# Reading an antibody interface on a DUF402 protein

An arginine on a helix lends its positive charge to this site on a DUF402 domain-containing protein from Streptomycetaceae. The site also offers a glutamate and a tryptophan in a loop, a histidine on a strand, and several prolines. The binder is an antibody Fv. All structures and outcomes here are computed, not measured.

Target: MPSSDAPRWLRPLGPGVRTLPAGEWWDAVRVPLATGLSILEHLGPRTGAVIEDGYGGSGILYWLVPPGEAVDWHLPPAQILGPGSHVAIPPRHRTYAPGLHWRVPPTRTRHWTDPAGLHAALRATLS

Starting design: VH: QVQLVQSGAEVKKPGASVKVSCKASGYTFTDFIINWVRQAPRQGLEWMGMINPEIGVTRYAQKFKDRVTMTRDTSTSTVYMELSSLRSEDTAVYYCARIAFEDGGISVIAYWGQGTLVTVSS VL: DIVMTQTPLSLSVTPGQPASISCRSSESLVDSVGLNLLYWYLHKPGQPPQLLIYLASDRGSGVPDRFSGSGSGTDFTLKISRVEAEDVGVYYCMQSASASYTFGGGTKVEIK

Predicted structure:
């Protein structure tokens, strides 16, 4: 697909992994892989973009949410990455393992996950 | 070339509000965050906040959060900073500044407007 | 807010000699991926501020290699190996490690 389908914060950057600040275009919700796979099951097609960092038997998933929407969340082991944090972002075409990749690739209109939906999925999975 | 042109100097009385404009040109307006930074006479630099011009998200320094509003108009490629309930200590030069991306996608404040002097006198 | 303390408040430097500026933060500036979110700016008379150093030690585009940054956590240093006349101005450290960015109080550098 043409580059115009990518989010603006992904389009103007080069082809390598980039470290981008939270709090400007998105905040991130970081969860252990096992928890994250259960969240993916709960969300199904409603999920926004998901980054996977597959590493040493204990991978990590990152959900992107609108900035400021998850700041009050207290749902360990989920970690909220807002202003002051940076997140490693795979290039848009990196959609397969191993390593850092898009488990669910972003589009211009589907990169955030609905905060209420993600919160509910987290609560259901962690209870 | 990237250019940020700010509105002209203003003189205000305590308790009034001021709205400073910053017109962007030479790039795609909605692709980059705009910050606002001020410097009072004989004082250091002070970050006031930022606006994402595509989605309208703002973040304000705690000191200003109850008095500052940042907005944008994408049709004119212009951001605005409005500071209310002005005090004499708000006398300062106010800058808008666009980010640039350095290696690794690191956002830095890089392109500055010419500054707008706001004088608050009783 | 994270308080940023710079020392000294001013420096008078003989041309060609080194200068060193300290910045200390009230909290660690290290983020979750190990980056030191500390920046150095130079504000020359009559010009807008300009970036010198980002991430504590990386030089911005076009910045001469006589400028170097170091440090981590809460203690950071900017060094100028040989001060030149064009280096006159006020130097500021800044942090982006919290939701509210803050600058240090500034260090004025002059040629004596």
């Amino acid at each position: 697909m043409p580059s115009s389908d990518a989010p603006r914060w992904l389009r103007p950057l080069g082809p390598g992994v980039r470290t981008l600040p939270a709090g400007e275009w998105w905040d991130a919700v970081r969860v252990p892989l096992a928890t994250g796979l259960s969240i993916l099951e709960h969300l199904g097609p409603r999920t926004g973009a998901v980054i996977e960092d597959g590493y040493g038997g204990s991978g990590i998933l990152y959900w992107l949410v609108p900035p400021g929407e998850a700041v009050d969340w207290h749902l360990p082991p989920a970690q909220i990455l807002g202003p002051g944090s940076h997140v490693a972002i795979p290039p848009r075409h990196r959609t397969y393992a191993p390593g850092l990749h898009w488990r669910v690739p972003p589009t211009r209109t589907r990169h955030w996950t609905d905060p209420a939906g993600l919160h509910a999925a987290l609560r259901a999975t962690l209870s | 070339q990237v250019q940020l042109v700010q509105s002209g100097a203003e003189v205000k009385k305590p308790g009034a509000s001021v709205k400073v404009s910053c017109k962007a040109s030479g790039y795609t307006f909605t692709d980059f965050i705009i910050n606002w930074v001020r410097q009072a006479p004989r004082q250091g630099l002070e970050w006031m906040g930022m606006i994402n011009p595509e989605i309208g998200v703002t973040r304000y320094a705690q000191k200003f959060k109850d008095r500052v509003t940042m907005t944008r108009d994408t049709s004119t490629s212009t951001v605005y900073m409005e500071l209310s309930s002005l005090r004499s200590e708000d006398t300062a030069v106010y800058y808008c500044a666009r980010i640039a991306f350095e290696d690794g996608g690191i956002s830095v404040i890089a392109y500055w407007g010419q500054g707008t002097l706001v004088t608050v006198s009783s | 807010d994270i308080v940023m303390t710079q020392t000294p408040l001013s420096l008078s430097v003989t041309p060609g000699q080194p200068a060193s500026i300290s910045c200390r933060s009230s909290e660690s500036l290290v983020d979750s991926v190990g980056l030191n979110l500390l920046y150095w700016y130079l504000h020359k008379p009559g010009q807008p501020p300009q970036l010198l150093i980002y991430l504590a030690s990386d030089r911005g585009s076009g910045v001469p290699d006589r400028f170097s940054g170091s440090g981590s956590g809460t203690d950071f240093t900017l060094k100028i190996s040989r001060v030149e006349a064009e280096d006159v101005g006020v130097y500021y450290c800044m942090q982006s490690a919290s939701a509210s960015y803050t600058f240090g109080g500034g260090t004025k550098v002059e040629i004596k």

Numbering is sequential along each chain. Binder residues carry VH or VL, and unprefixed residues are the target's. Each variant is made from and compared with the baseline, the best design so far.

## VH R59F

Q: In CDR-H2, VH R59 hydrogen-bonds to the G23 backbone and rests against P83. What does phenylalanine do here?

A: Predicted affinity is far lower, and the baseline stands. No reliable pose emerges, though the ring's inability to make that hydrogen bond may matter.

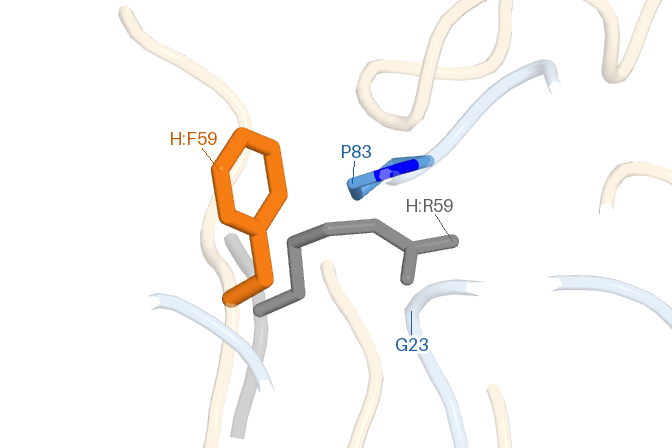
VH R59F is overlaid on the baseline pose, with the old side chain gray, the new one orange, and target G23 and P83 blue. Here and below, any dashes link polar atoms that lie close in one sampled model; only those that persist from model to model count as bonds in the text.

## VL S32N

Q: VL S32, in CDR-L1, only grazes S85 and H86. How does asparagine compare?

A: This variant is predicted to bind far better and becomes the baseline. Asparagine lies against L81 and S85 and hydrogen-bonds to the H86 backbone, although VH M50 loses its packing on E24. The longer amide probably reaches a backbone partner that serine cannot.

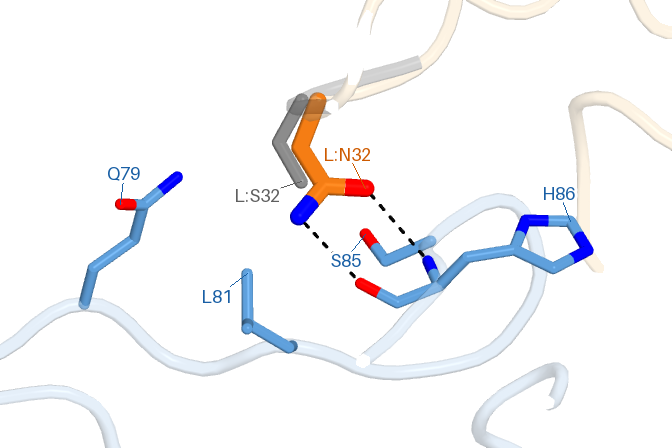
VL S32N is shown with target Q79, L81, S85 and H86.

## VL A97F

Q: VL A97, in CDR-L3, skims P83 and G84. What happens with phenylalanine?

A: Predicted affinity is lower, so alanine stays. The ring still only skims those residues, while VH F101 gains contact with W25. These contacts do not explain the decline.

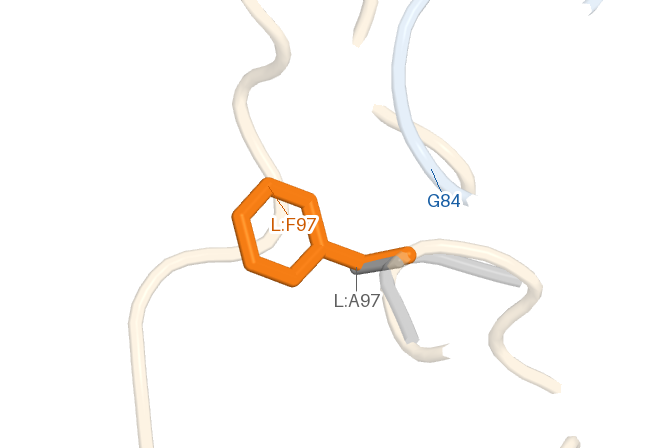
VL A97F is shown with target G84.

## VH I33V

Q: VH I33, in CDR-H1, leans on E24 and W25. What follows from shortening it to valine?

A: Predicted affinity is higher, and the change is kept. Valine packs against E24 but no longer W25. A smaller side chain may fit more comfortably, though the contacts alone do not show why.

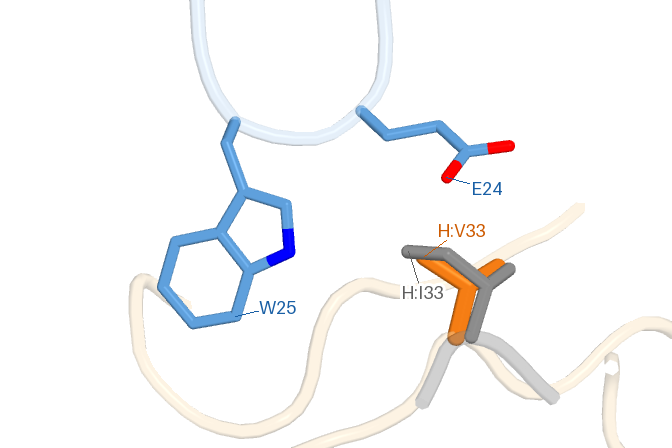
VH I33V is shown with target E24 and W25.

## VL N32V/L37D

Q: In CDR-L1, VL N32 touches S85 and bonds to the H86 backbone, while VL L37 covers G84 and H86. How do valine and aspartate fare?

A: The pair is predicted to bind far worse and is dropped. Valine touches L81, and aspartate hydrogen-bonds to H86. VH F101 and VH I106 gain contact with L20 and T19 respectively, but VH S107 loses its bond to E24. Losing the backbone bond and leucine's nonpolar cover could both contribute.

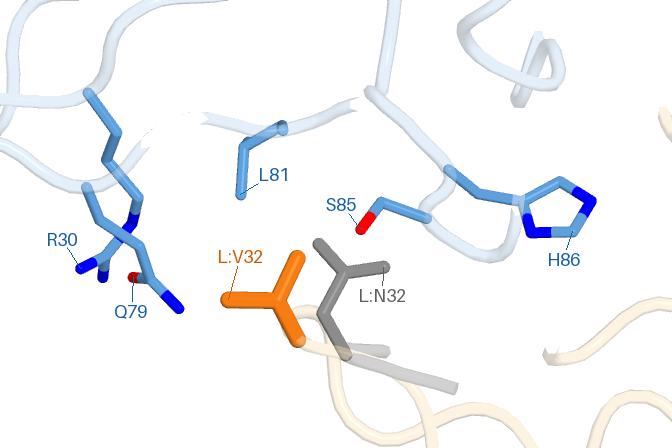
VL N32V is shown with target residues including L81, S85 and H86.

## VH F32Y/VL S98N

Q: VH F32 in CDR-H1 has no lasting target contact, and VL S98 in CDR-L3 brushes P83 and G84. What do tyrosine and asparagine do?

A: Predicted affinity is about the same, and the baseline stays. Both new residues remain as peripheral as the old, which probably explains it.

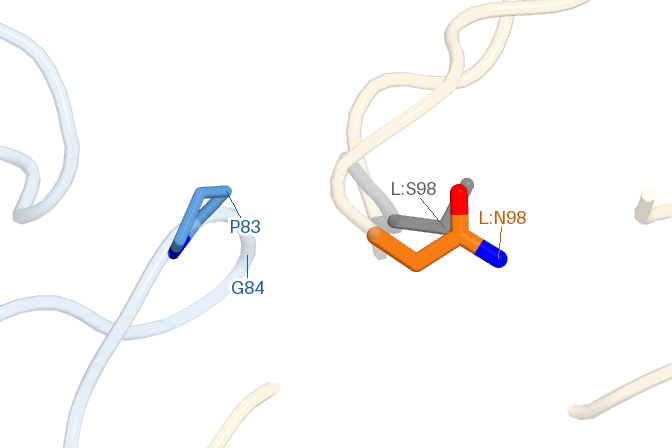
VL S98N is shown with target P83 and G84.

## VH D31G/S107R

Q: VH D31 in CDR-H1 forms a salt bridge with R8, and VH S107 in CDR-H3 hydrogen-bonds to E24. What if they become glycine and arginine?

A: The variant is predicted to bind worse and is set aside. Glycine merely grazes W25, arginine finds no steady partner, and VH G104 loses its backbone bond with T19. Any of the lost polar contacts could be responsible.

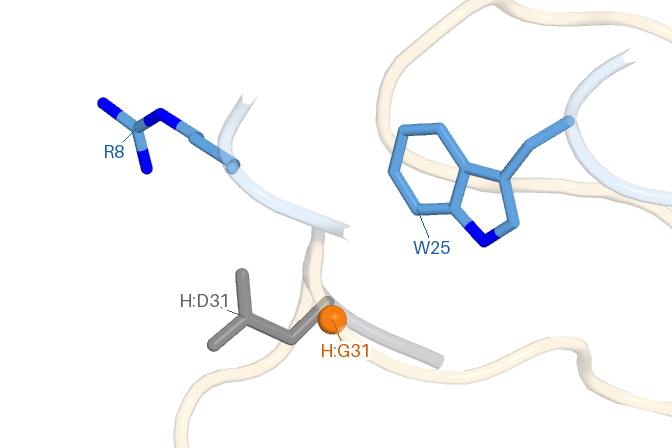
VH D31G is shown with target R8 and W25.

## VH E54R

Q: VH E54, in CDR-H2, lies against R8 and W25 and makes a salt bridge with R8. How does arginine compare?

A: Predicted affinity is far lower, so glutamate stays. The variant cannot be placed with confidence, but repulsion between the new arginine and R8 is a plausible cause.

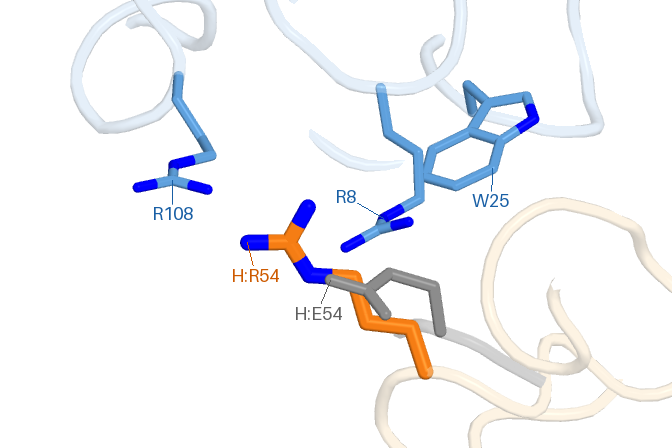
VH E54R is overlaid on the baseline pose with target R8, W25 and R108.

## VH V57Y/F101Y

Q: VH V57 in CDR-H2 rests on P67, while VH F101 in CDR-H3 hardly reaches E24. What happens with tyrosine at both?

A: Predicted affinity is higher, and both changes join the baseline. VH Y57 still meets P67, VH Y101 touches L13 and hydrogen-bonds to E24, and VH S107 gains contact with P21. Aromatic rings suit proline and hydroxyls suit glutamate, so either change may help.

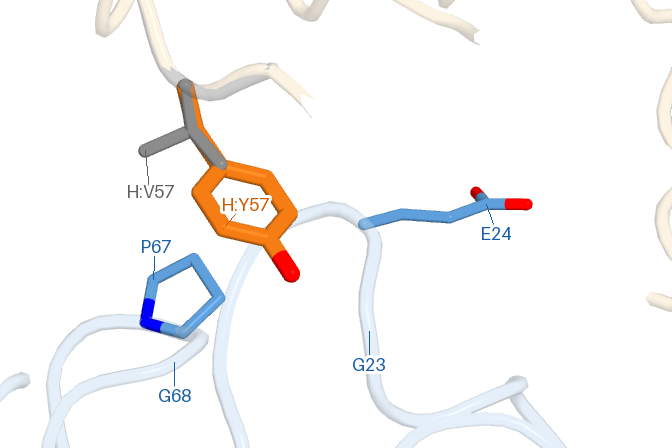
VH V57Y is shown with target G23, E24, P67 and G68.

## VH N52S/Y101L

Q: VH N52, in CDR-H2, bonds to the E24 backbone and touches W25, while VH Y101 engages L13 and E24. How do serine and leucine fare?

A: They are predicted to bind far worse, and neither is kept. Serine scarcely reaches E24, leucine shifts to W25, and VH E54 loses its contacts with R8 and W25. The missing hydrogen bonds and salt bridge likely outweigh new contacts from VH D31 to R8 and W25, and from VH Y57 to G68.

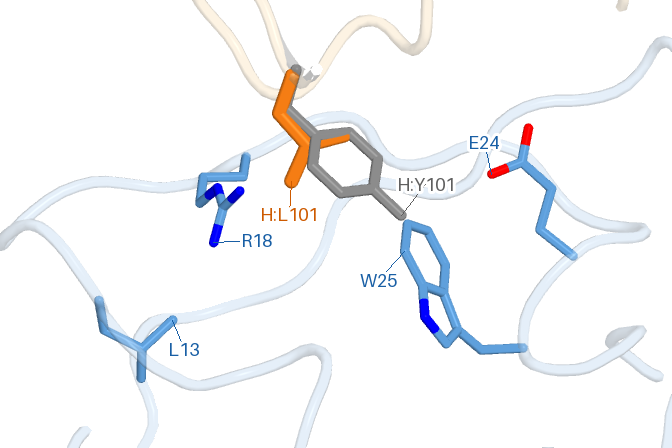
VH Y101L is shown with target L13, R18, E24 and W25.

## VH M50H/Y57M

Q: In CDR-H2, VH M50 brushes G23 and E24, and VH Y57 sits against P67. What do histidine and methionine do?

A: Predicted affinity is lower, leaving the baseline in place. Histidine grazes G23, methionine still meets P67, and VH T30 loses its hydrogen bond to R8. Methionine may cover proline less well than a ring, but the two effects cannot be separated.

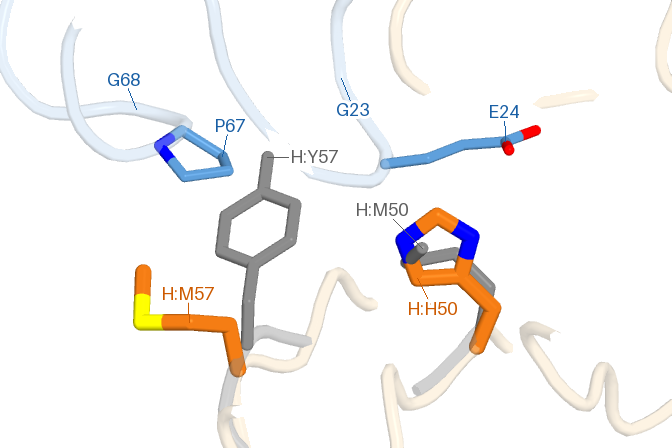
VH M50H/Y57M is shown with target G23, E24, P67 and G68.

## VL A97L

Q: VL A97 still skims P83 and G84. What about leucine?

A: Predicted affinity is essentially unchanged, and alanine stays. Leucine makes the same faint contacts, while VH T30 loses its bond to R8 and VH S107 its packing on P21. As with phenylalanine, extra bulk seems to find no useful surface.

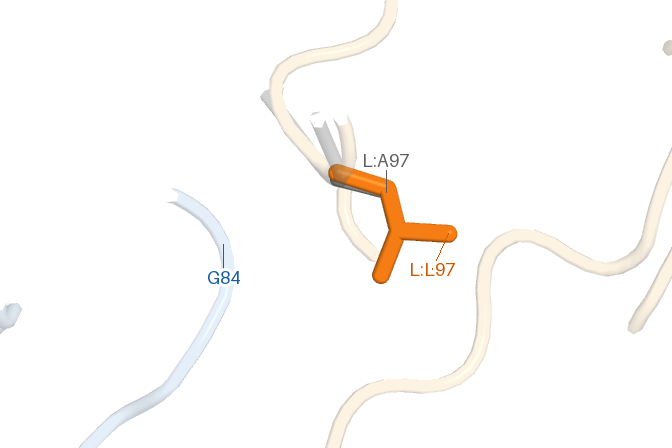
VL A97L is shown with target G84.

## VH I55V/G105E

Q: VH I55 in CDR-H2 nestles among W25, P67 and W112, while VH G105 in CDR-H3 skims the strand from R18 to P21. How do valine and glutamate compare?

A: The variant is predicted to bind worse and is dropped. Valine only grazes W112, glutamate lies against R18 and T19, and VH G104 loses its bond with T19. Reduced nonpolar packing, a disturbed loop backbone, or both may be the cause.

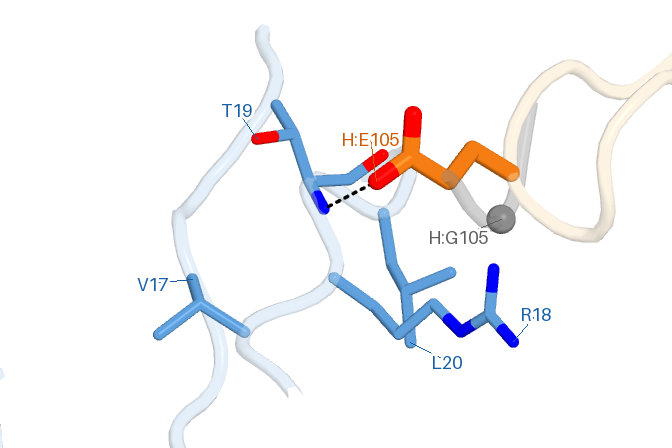
VH G105E is shown with target V17, R18, T19 and L20.

## VH G104N

Q: VH G104, in CDR-H3, hydrogen-bonds to T19, backbone to backbone. What does asparagine do?

A: It is predicted to bind about equally well, so glycine stays. The T19 bond persists, the VH D103 backbone gains a bond to R18, and VH S107 loses its packing on P21. The change is probably tolerated because the T19 bond needs no side chain.

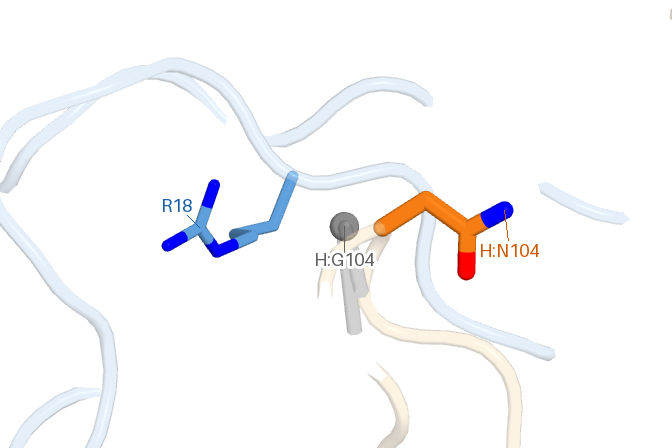
VH G104N is shown with target R18.

## The resulting design

The best design carries VH I33V/V57Y/F101Y and VL S32N. It is predicted to bind far better than the start, with a confidently modelled interface.

Final design: VH: QVQLVQSGAEVKKPGASVKVSCKASGYTFTDFVINWVRQAPRQGLEWMGMINPEIGYTRYAQKFKDRVTMTRDTSTSTVYMELSSLRSEDTAVYYCARIAYEDGGISVIAYWGQGTLVTVSS VL: DIVMTQTPLSLSVTPGQPASISCRSSESLVDNVGLNLLYWYLHKPGQPPQLLIYLASDRGSGVPDRFSGSGSGTDFTLKISRVEAEDVGVYYCMQSASASYTFGGGTKVEIK

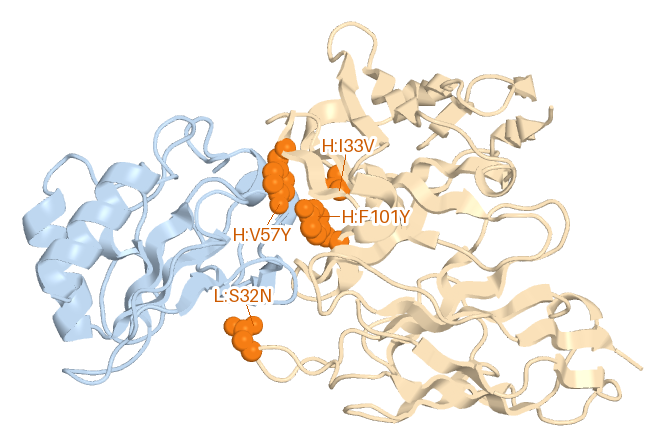
The whole complex shows the target in pale blue, the binder in pale orange, and side chains that differ from the start as orange spheres.

## What this target wants

The predictions favor acidic side chains at VH 31 and 54, facing R8. They favor polar groups that reach the target's backbone: asparagine at VL 32 for H86, asparagine at VH 52 for E24, and arginine at VH 59 for G23. CDR-H3 appears best left with its backbone paired to T19.

Around these bonds, the favored packing comes from valine at VH 33, isoleucine at VH 55, tyrosines at VH 57 and 101, and leucine at VL 37. Several of these preferences rest only on paired changes.

The predictions argue against arginine at VH 54, phenylalanine at VH 59 or VL 97, and trading away hydrogen bonds for new packing contacts.